Mutations in a minibinder against a DUF3658 domain-containing protein

The target is a DUF3658 domain-containing protein from Gammaproteobacteria.

Target sequence: MDQSGRNDTMTIDSDEDRLPDAEELKLIAALSEARIRAIAAALLAAASADWRKLAFLVAHAMTGPARARGIPDVYYAERVHQLIAKGVLEARGNLSRMRYCKVRLSEQLRSSRIQT

Starting binder sequence: MSIEEMVGYFYKLFVRMGLSEKRAAKAARQIGEFAKNAKDFKEFLRLAKNYLKNEVGLSKKDVRESLRLALHLFAENVDDPKALKYVREVLAE

Structure prediction before any mutation:
């Protein structure tokens, strides 16, 4: 049993629950800082003030210029979790299941954009 | 989520996978035709897998990524545990 609701229980039959395999971990470890930032930027660019599926952000990043060959979708979801942890995105729903979680720009970012 | 929007995402993915624009467009349109004509999401995934593997000739990993893209694009409308189980079985092969 996991301790928190954010990264806790996922169904064992969900592909969203799998861990990267050994080859994928090798590719992840080889990602440059620039590539990691590009992935995060692409994920953030897909977010808006409106609630949107976390899985949609992942789909957007995987199909654009930030895509890194061989990097699994669960890694992109982990990058969204990092944006949430930093307070850049707000989340609603089950964080551990990207198709059942919605995200939007944080209150702070929405307010800042309105003021400029 | 319109079929046209979905075709657009598959087109972009296929270009990023290294298909020429012409091949990517043809493949994406065929995926769109499967989406229009399949009776359910499970049949769509089966048709897409077979086509991408056997007709387009994508690698096992590229087929898997393409099927997961389909799942993520349909995330708003799909929570059928049988469809999710099918995706896992396909990707395990």
């Amino acid at each position: 049993m996991d301790q928190s609701g954010r990264n806790d229980t996922m169904t064992i039959d969900s592909d969203e629950d799998r861990l990267p395999d050994a080859e994928e971990l090798k590719l992840i470890a080889a990602l440059s800082e620039a590539r990691i930032r590009a992935i995060a930027a692409a994920l953030l660019a897909a977010a808006s003030a409106d609630w949107r599926k976390l899985a949609f952000l992942v789909a957007h990043a995987m199909t654009g210029p930030a895509r890194a060959r061989g990097i699994p979708d669960v890694y992109y979801a982990e990058r969204v979790h990092q944006l949430i942890a930093k307070g850049v995105l707000e989340a609603r729903g089950n964080l551990s299941r990207m198709r059942y979680c919605k995200v939007r720009l944080s209150e702070q970012l929405r307010s800042s954009r309105i003021q400029t | 989520m319109s079929i046209e929007e979905m075709v657009g995402y598959f087109y972009k993915l296929f270009v990023r996978m290294g298909l020429s624009e012409k091949r990517a467009a043809k493949a994406a349109r065929q995926i769109g035709e499967f989406a229009k004509n399949a009776k359910d999401f499970k049949e769509f995934l089966r048709l897409a897998k077979n086509y991408l593997k056997n007709e387009v000739g994508l690698s096992k990993k590229d087929v898997r990524e393409s099927l997961r893209l389909a799942l993520h694009l349909f995330a708003e409308n799909v929570d059928d545990p049988k469809a999710l189980k099918y995706v896992r079985e396909v990707l395990a092969e």

However plausible they seem, all structures and binding effects described here are computed predictions, not measurements.

The first mutant of the binder combines p.Lys12Leu and p.Met17Arg, and predicted affinity decreases sharply. In the starting design, Lys12 rests against target Thr63 and Met17 makes a backbone hydrogen bond with target Arg69. The mutant cannot be placed reliably on the target, so its contacts are unknown. The new arginine may be repelled by target Arg67 and Arg69, although either mutation could be responsible. The starting design remains the running best.

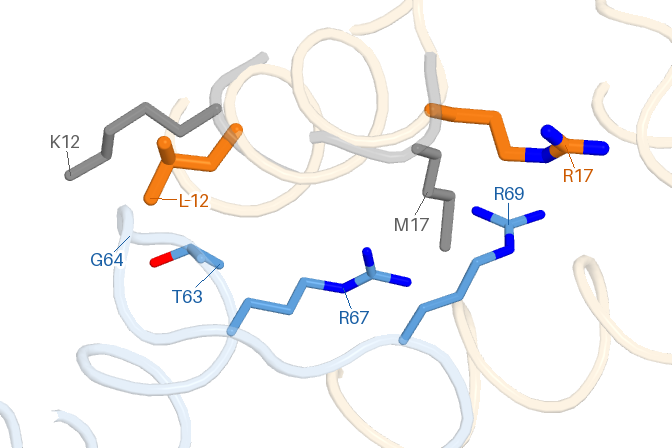
Mutations p.Lys12Leu and p.Met17Arg, overlaid on the earlier pose near target Thr63, Arg67 and Arg69, with old side chains gray, new ones orange and target residues blue. Here and below, any dashes link polar atoms that lie close in one sampled model; a bond that most other predictions lack is treated as absent in the text.

With p.Leu73Tyr and p.Val78Ser, predicted affinity decreases greatly. Binder Leu73 lies against target Ala59, while loop residue Val78 only grazes target Tyr100. No dependable binding mode emerges. A tyrosine may be too bulky for the leucine's place, but the serine's contribution cannot be separated.

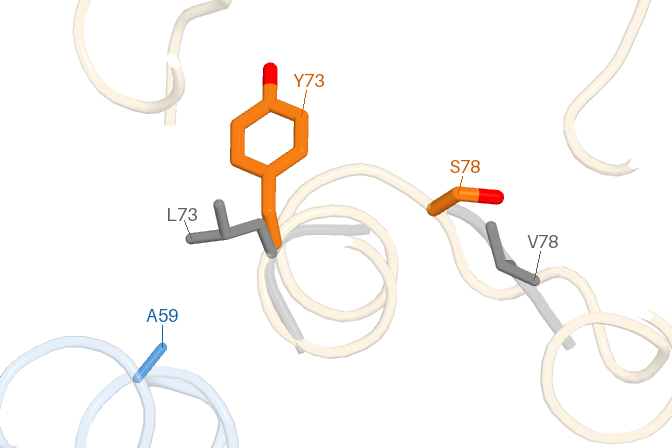
Mutations p.Leu73Tyr and p.Val78Ser, with target Ala59.

The single mutation p.Asp62Asn brings a large decrease in predicted affinity. Binder Asp62 forms a salt bridge with target Arg69, and the mutant's position on the target is uncertain. Asparagine keeps nearly the same shape without the negative charge, which suggests that the charge matters in this design.

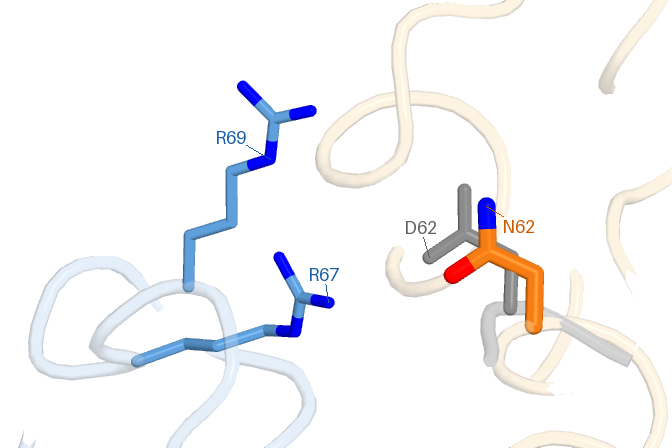
Mutation p.Asp62Asn, with target Arg67 and Arg69.

Pairing p.Glu65Met with p.Asp79Asn decreases predicted affinity steeply. Binder Glu65 both packs against target Met62 and forms a salt bridge with target Arg67, whereas Asp79 merely brushes target Tyr100. Methionine could supply the packing but not the charge. That may be why no convincing complex is found, though both mutations remove an acid.

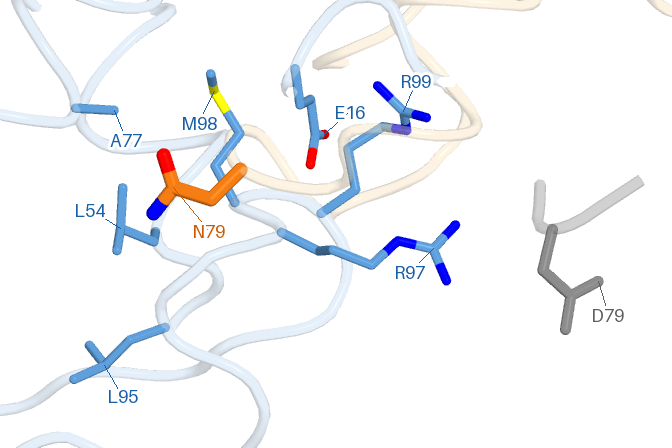
Mutation p.Asp79Asn, overlaid on the earlier pose among target residues including Arg97, Met98 and Arg99.

For p.Met17Lys alone, predicted affinity again decreases greatly. The binder's backbone hydrogen bond with target Arg69 gives way to an unresolved interface. Lysine, like the arginine tried here earlier, is positively charged, so repulsion from the target's arginine-bearing loop is a reasonable inference.

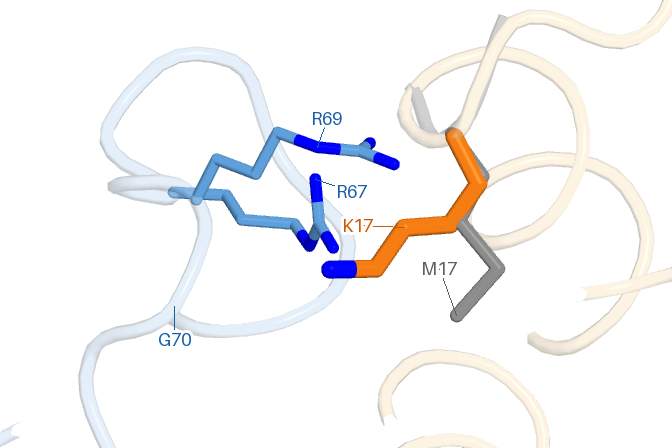
Mutation p.Met17Lys, overlaid on the earlier pose beside target Arg67, Arg69 and Gly70.

A mutant carrying p.Tyr9Val and p.Glu65Ile shows a large decrease in predicted affinity. Binder Tyr9 spreads across target Phe56, His60 and Thr63, a span that valine is probably too short to cover. Isoleucine also cannot reproduce the salt bridge from Glu65 to target Arg67. With no trustworthy model of the complex, the two likely costs cannot be ranked.

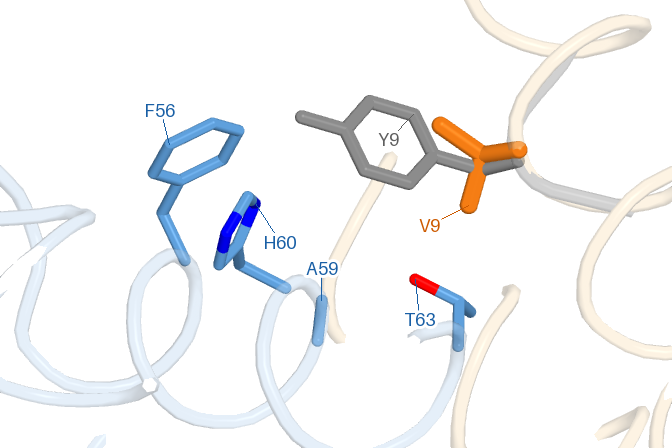
Mutation p.Tyr9Val, overlaid on the earlier pose by target Phe56, Ala59, His60 and Thr63.

When p.Asp62Met accompanies p.Leu69Phe, predicted affinity decreases heavily. Binder position 62 again lacks the charge that pairs with target Arg69, and a rigid ring replaces the leucine lying on target Ala59 and Thr63. The binding mode is undetermined. Since neutralizing Asp62 is costly by itself, this mutant says little about phenylalanine.

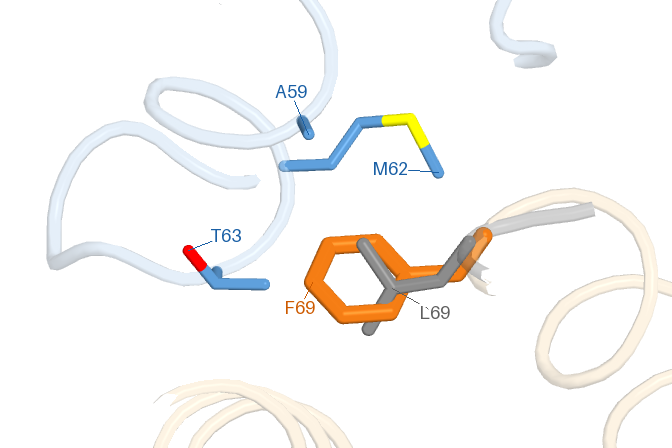
Mutation p.Leu69Phe, overlaid on the earlier pose by target Ala59, Met62 and Thr63.

Mutations p.Glu65Ser and p.Leu91Met together decrease predicted affinity, plainly but less severely. Binder Ser65 hardly reaches target Met62 and Arg67, and position 91 makes no lasting contact before or after. Binder Arg68 gains packing against target Arg18, but Arg16 loses its backbone hydrogen bond with target Arg67, Leu73 its packing on target Ala59, and Arg88 its packing on target Asp15. The short, neutral serine is the likelier cause, perhaps because Glu65 steadies the surrounding interface.

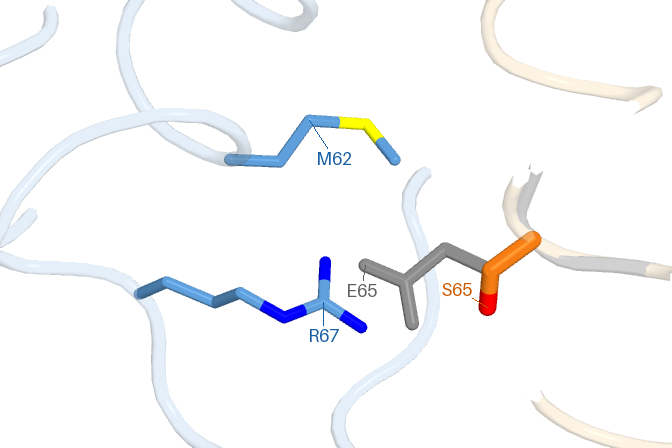
Mutation p.Glu65Ser, with target Met62 and Arg67.

Predicted affinity with p.Tyr9Lys and p.Lys61Glu decreases by a wide margin. The binder gives up the aromatic ring that covers target Phe56, His60 and Thr63, and the lysine that forms a salt bridge with target Glu23 becomes an acid of like charge. Either change could explain why the mutant finds no reliable placement.

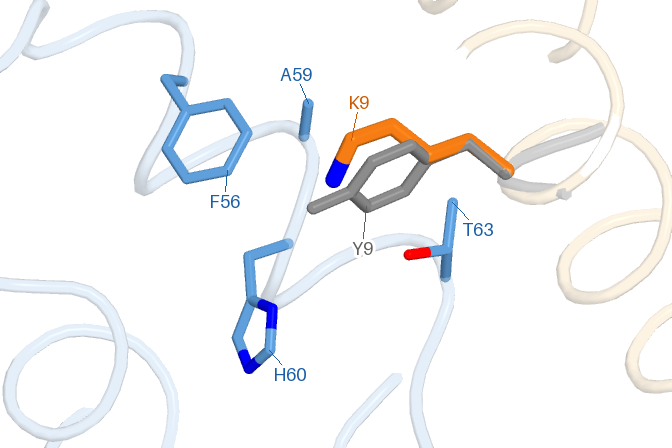
Mutation p.Tyr9Lys, overlaid on the earlier pose by target Phe56, Ala59, His60 and Thr63.

The combination of p.Arg64Lys and p.Leu69Gln decreases predicted affinity drastically. Binder Arg64 sits near the like charge of target Arg18, and lysine preserves that charge. Glutamine is the larger chemical change, bringing a polar amide to where leucine meets target Ala59 and Thr63. It is the more natural suspect, but the complex is too uncertain to confirm this.

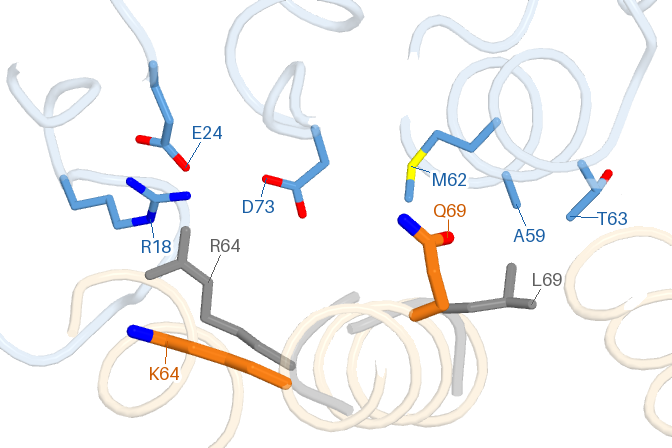
Mutations p.Arg64Lys and p.Leu69Gln, overlaid on the earlier pose among target residues including Arg18, Ala59 and Thr63.

With p.Asn77Val and p.Arg88Glu, predicted affinity increases. Binder Arg88 hydrogen-bonds to the backbone of target Asp13 and packs against target Asp15, whereas Glu88 holds no stable contact, and neither does either residue at position 77. The contacts do not explain the gain, though the lost ones appear dispensable. This mutant becomes the running best.

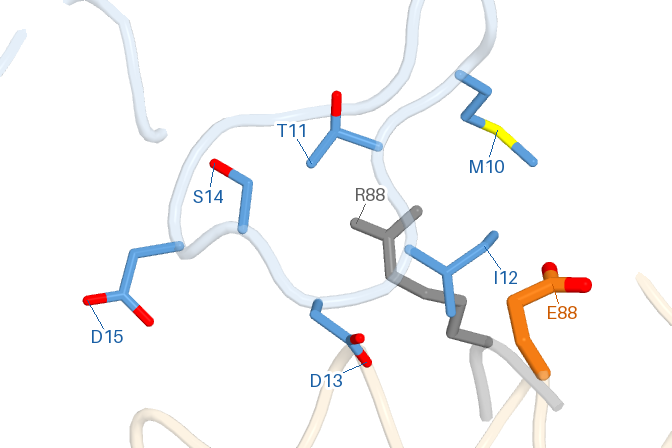
Mutation p.Arg88Glu, with target residues Met10 through Asp15.

Adding p.Arg68Tyr and p.Leu69Tyr to that design decreases predicted affinity sharply. Binder Arg68, despite lying against the like charge of target Arg18, forms a salt bridge with target Asp73 that tyrosine cannot make. A second tyrosine may crowd target Ala59 and Thr63, where Leu69 sits. No credible arrangement of the two proteins is found, and both mutations are dropped.

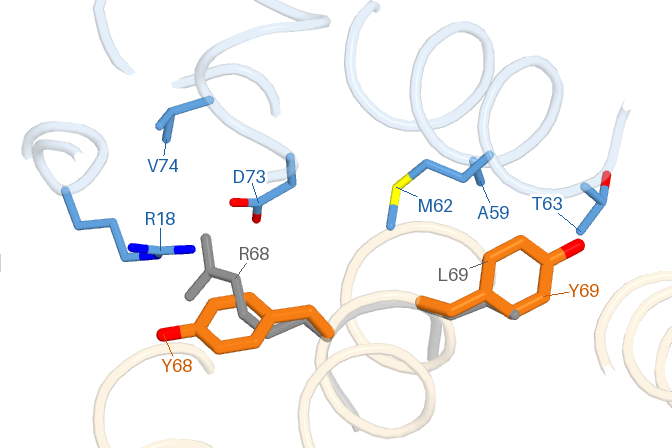
Mutations p.Arg68Tyr and p.Leu69Tyr, with target residues including Arg18, Ala59, Thr63 and Asp73.

On introducing p.Glu21Lys and p.Glu76Ala, predicted affinity increases. Neither binder position keeps steady contact with the target in the running best or in the mutant, but binder Leu69 gains packing against target Met62. The effect may be indirect, perhaps because alanine favors the helix that also carries Leu69, although neither mutation is tested alone. Both enter the running best.

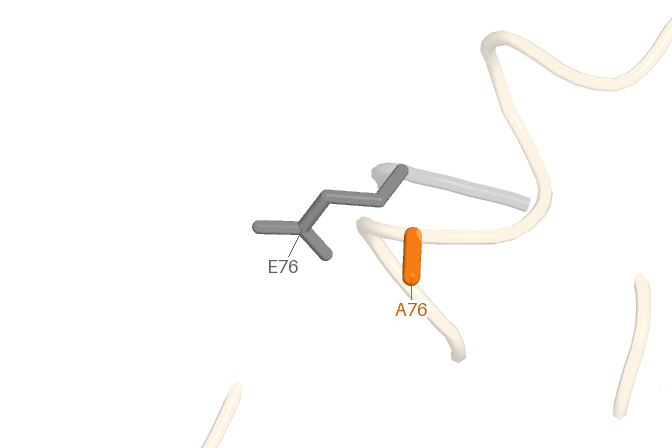
Mutation p.Glu76Ala, with no target residue close enough to be drawn.

The mutant with p.Pro81Leu and p.Leu84Tyr shows a decrease in predicted affinity. Binder Leu81 skims target Tyr100 as the proline does, and also skims target Arg97. Tyr84 packs against target Asp15, Glu16 and Arg99, which leucine only lightly touches. More contact is therefore no guarantee of improvement. Covering charged groups with a ring, or losing the loop's rigid proline, may outweigh it, and the running best stands.

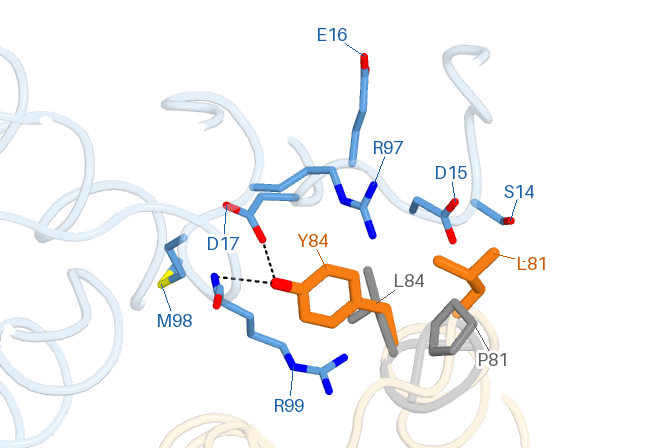
Mutations p.Pro81Leu and p.Leu84Tyr, with target residues including Asp15, Glu16, Arg97 and Arg99.

Mutation p.Phe74Arg increases predicted affinity. Neither side chain has a persistent contact with the target, yet binder Leu13 now packs against target Thr63 and binder Asp79 against target Tyr100. The mutation presumably acts through a small adjustment in how the binder's helices sit. It is kept in the running best.

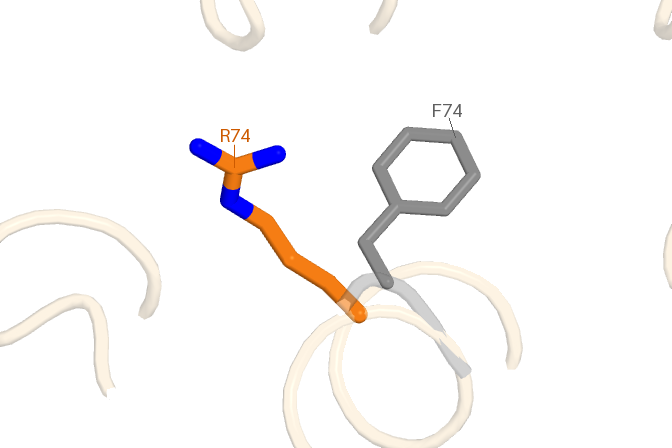
Mutation p.Phe74Arg, with no target residue close enough to be drawn.

With p.Met17Gln, predicted affinity is essentially unchanged. In the running best, binder Met17 only grazes target Arg67 and Arg69, and glutamine restores the backbone hydrogen bond with target Arg69 to no evident benefit. Tolerance of a neutral residue fits the idea that positive charge is the problem here, although lysine and arginine are tested only in the starting design. The mutation is not retained.

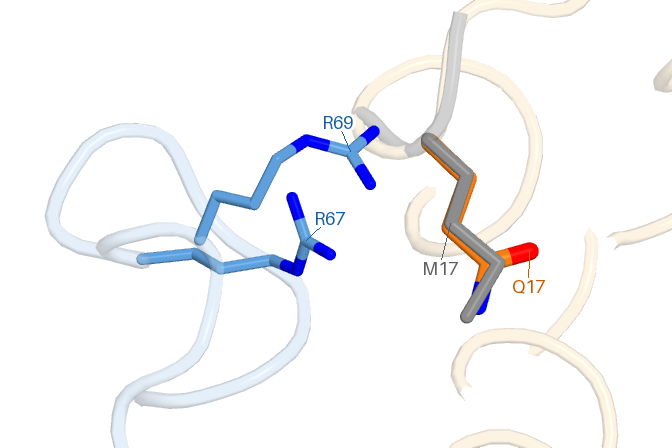
Mutation p.Met17Gln, with target Arg67 and Arg69.

The best design overall carries p.Glu21Lys, p.Phe74Arg, p.Glu76Ala, p.Asn77Val and p.Arg88Glu. Its predicted affinity is far higher than that of the starting design, and its interface is modelled with confidence.

Best binder sequence: MSIEEMVGYFYKLFVRMGLSKKRAAKAARQIGEFAKNAKDFKEFLRLAKNYLKNEVGLSKKDVRESLRLALHLRAAVVDDPKALKYVEEVLAE

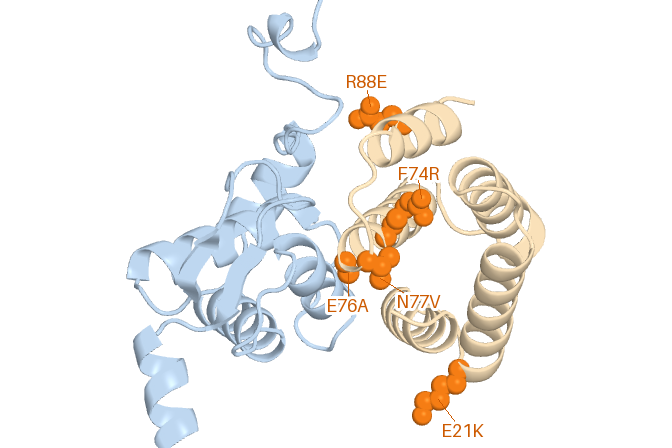
The whole final complex, with the target pale blue, the binder pale orange and side chains that differ from the start as orange spheres.

Against this target, the predictions favor a binder whose first and fourth helices cover the surface from target Ala55 to Thr63. They favor an aromatic residue at binder position 9, over target Phe56, His60 and Thr63, and leucines at 13, 69 and 73, against target Thr63, Met62 and Ala59. Binder His72 packs on target Ala55 and Met98 and hydrogen-bonds to target Asp73, while the small Ala76 rests on target Phe56 in the best design.

Around this patch, the favored charges complement the target's: binder Glu65 pairs with target Arg67, binder Arg68 with target Asp73, and binder Asp79 with target Lys53. Binder Asp62 is also worth keeping, although its salt bridge with target Arg69 is not among the best design's contacts.

The predictions argue against positive charge at binder position 17 and against neutralizing Asp62. Less firmly, because these mutations come in pairs, they discourage replacing Tyr9, Glu65 or Arg68, putting aromatic or polar residues at 69, and enlarging Leu73 or Leu84. They favor leaving the central contacts intact and varying positions with little or no direct contact, where all the predicted gains arise.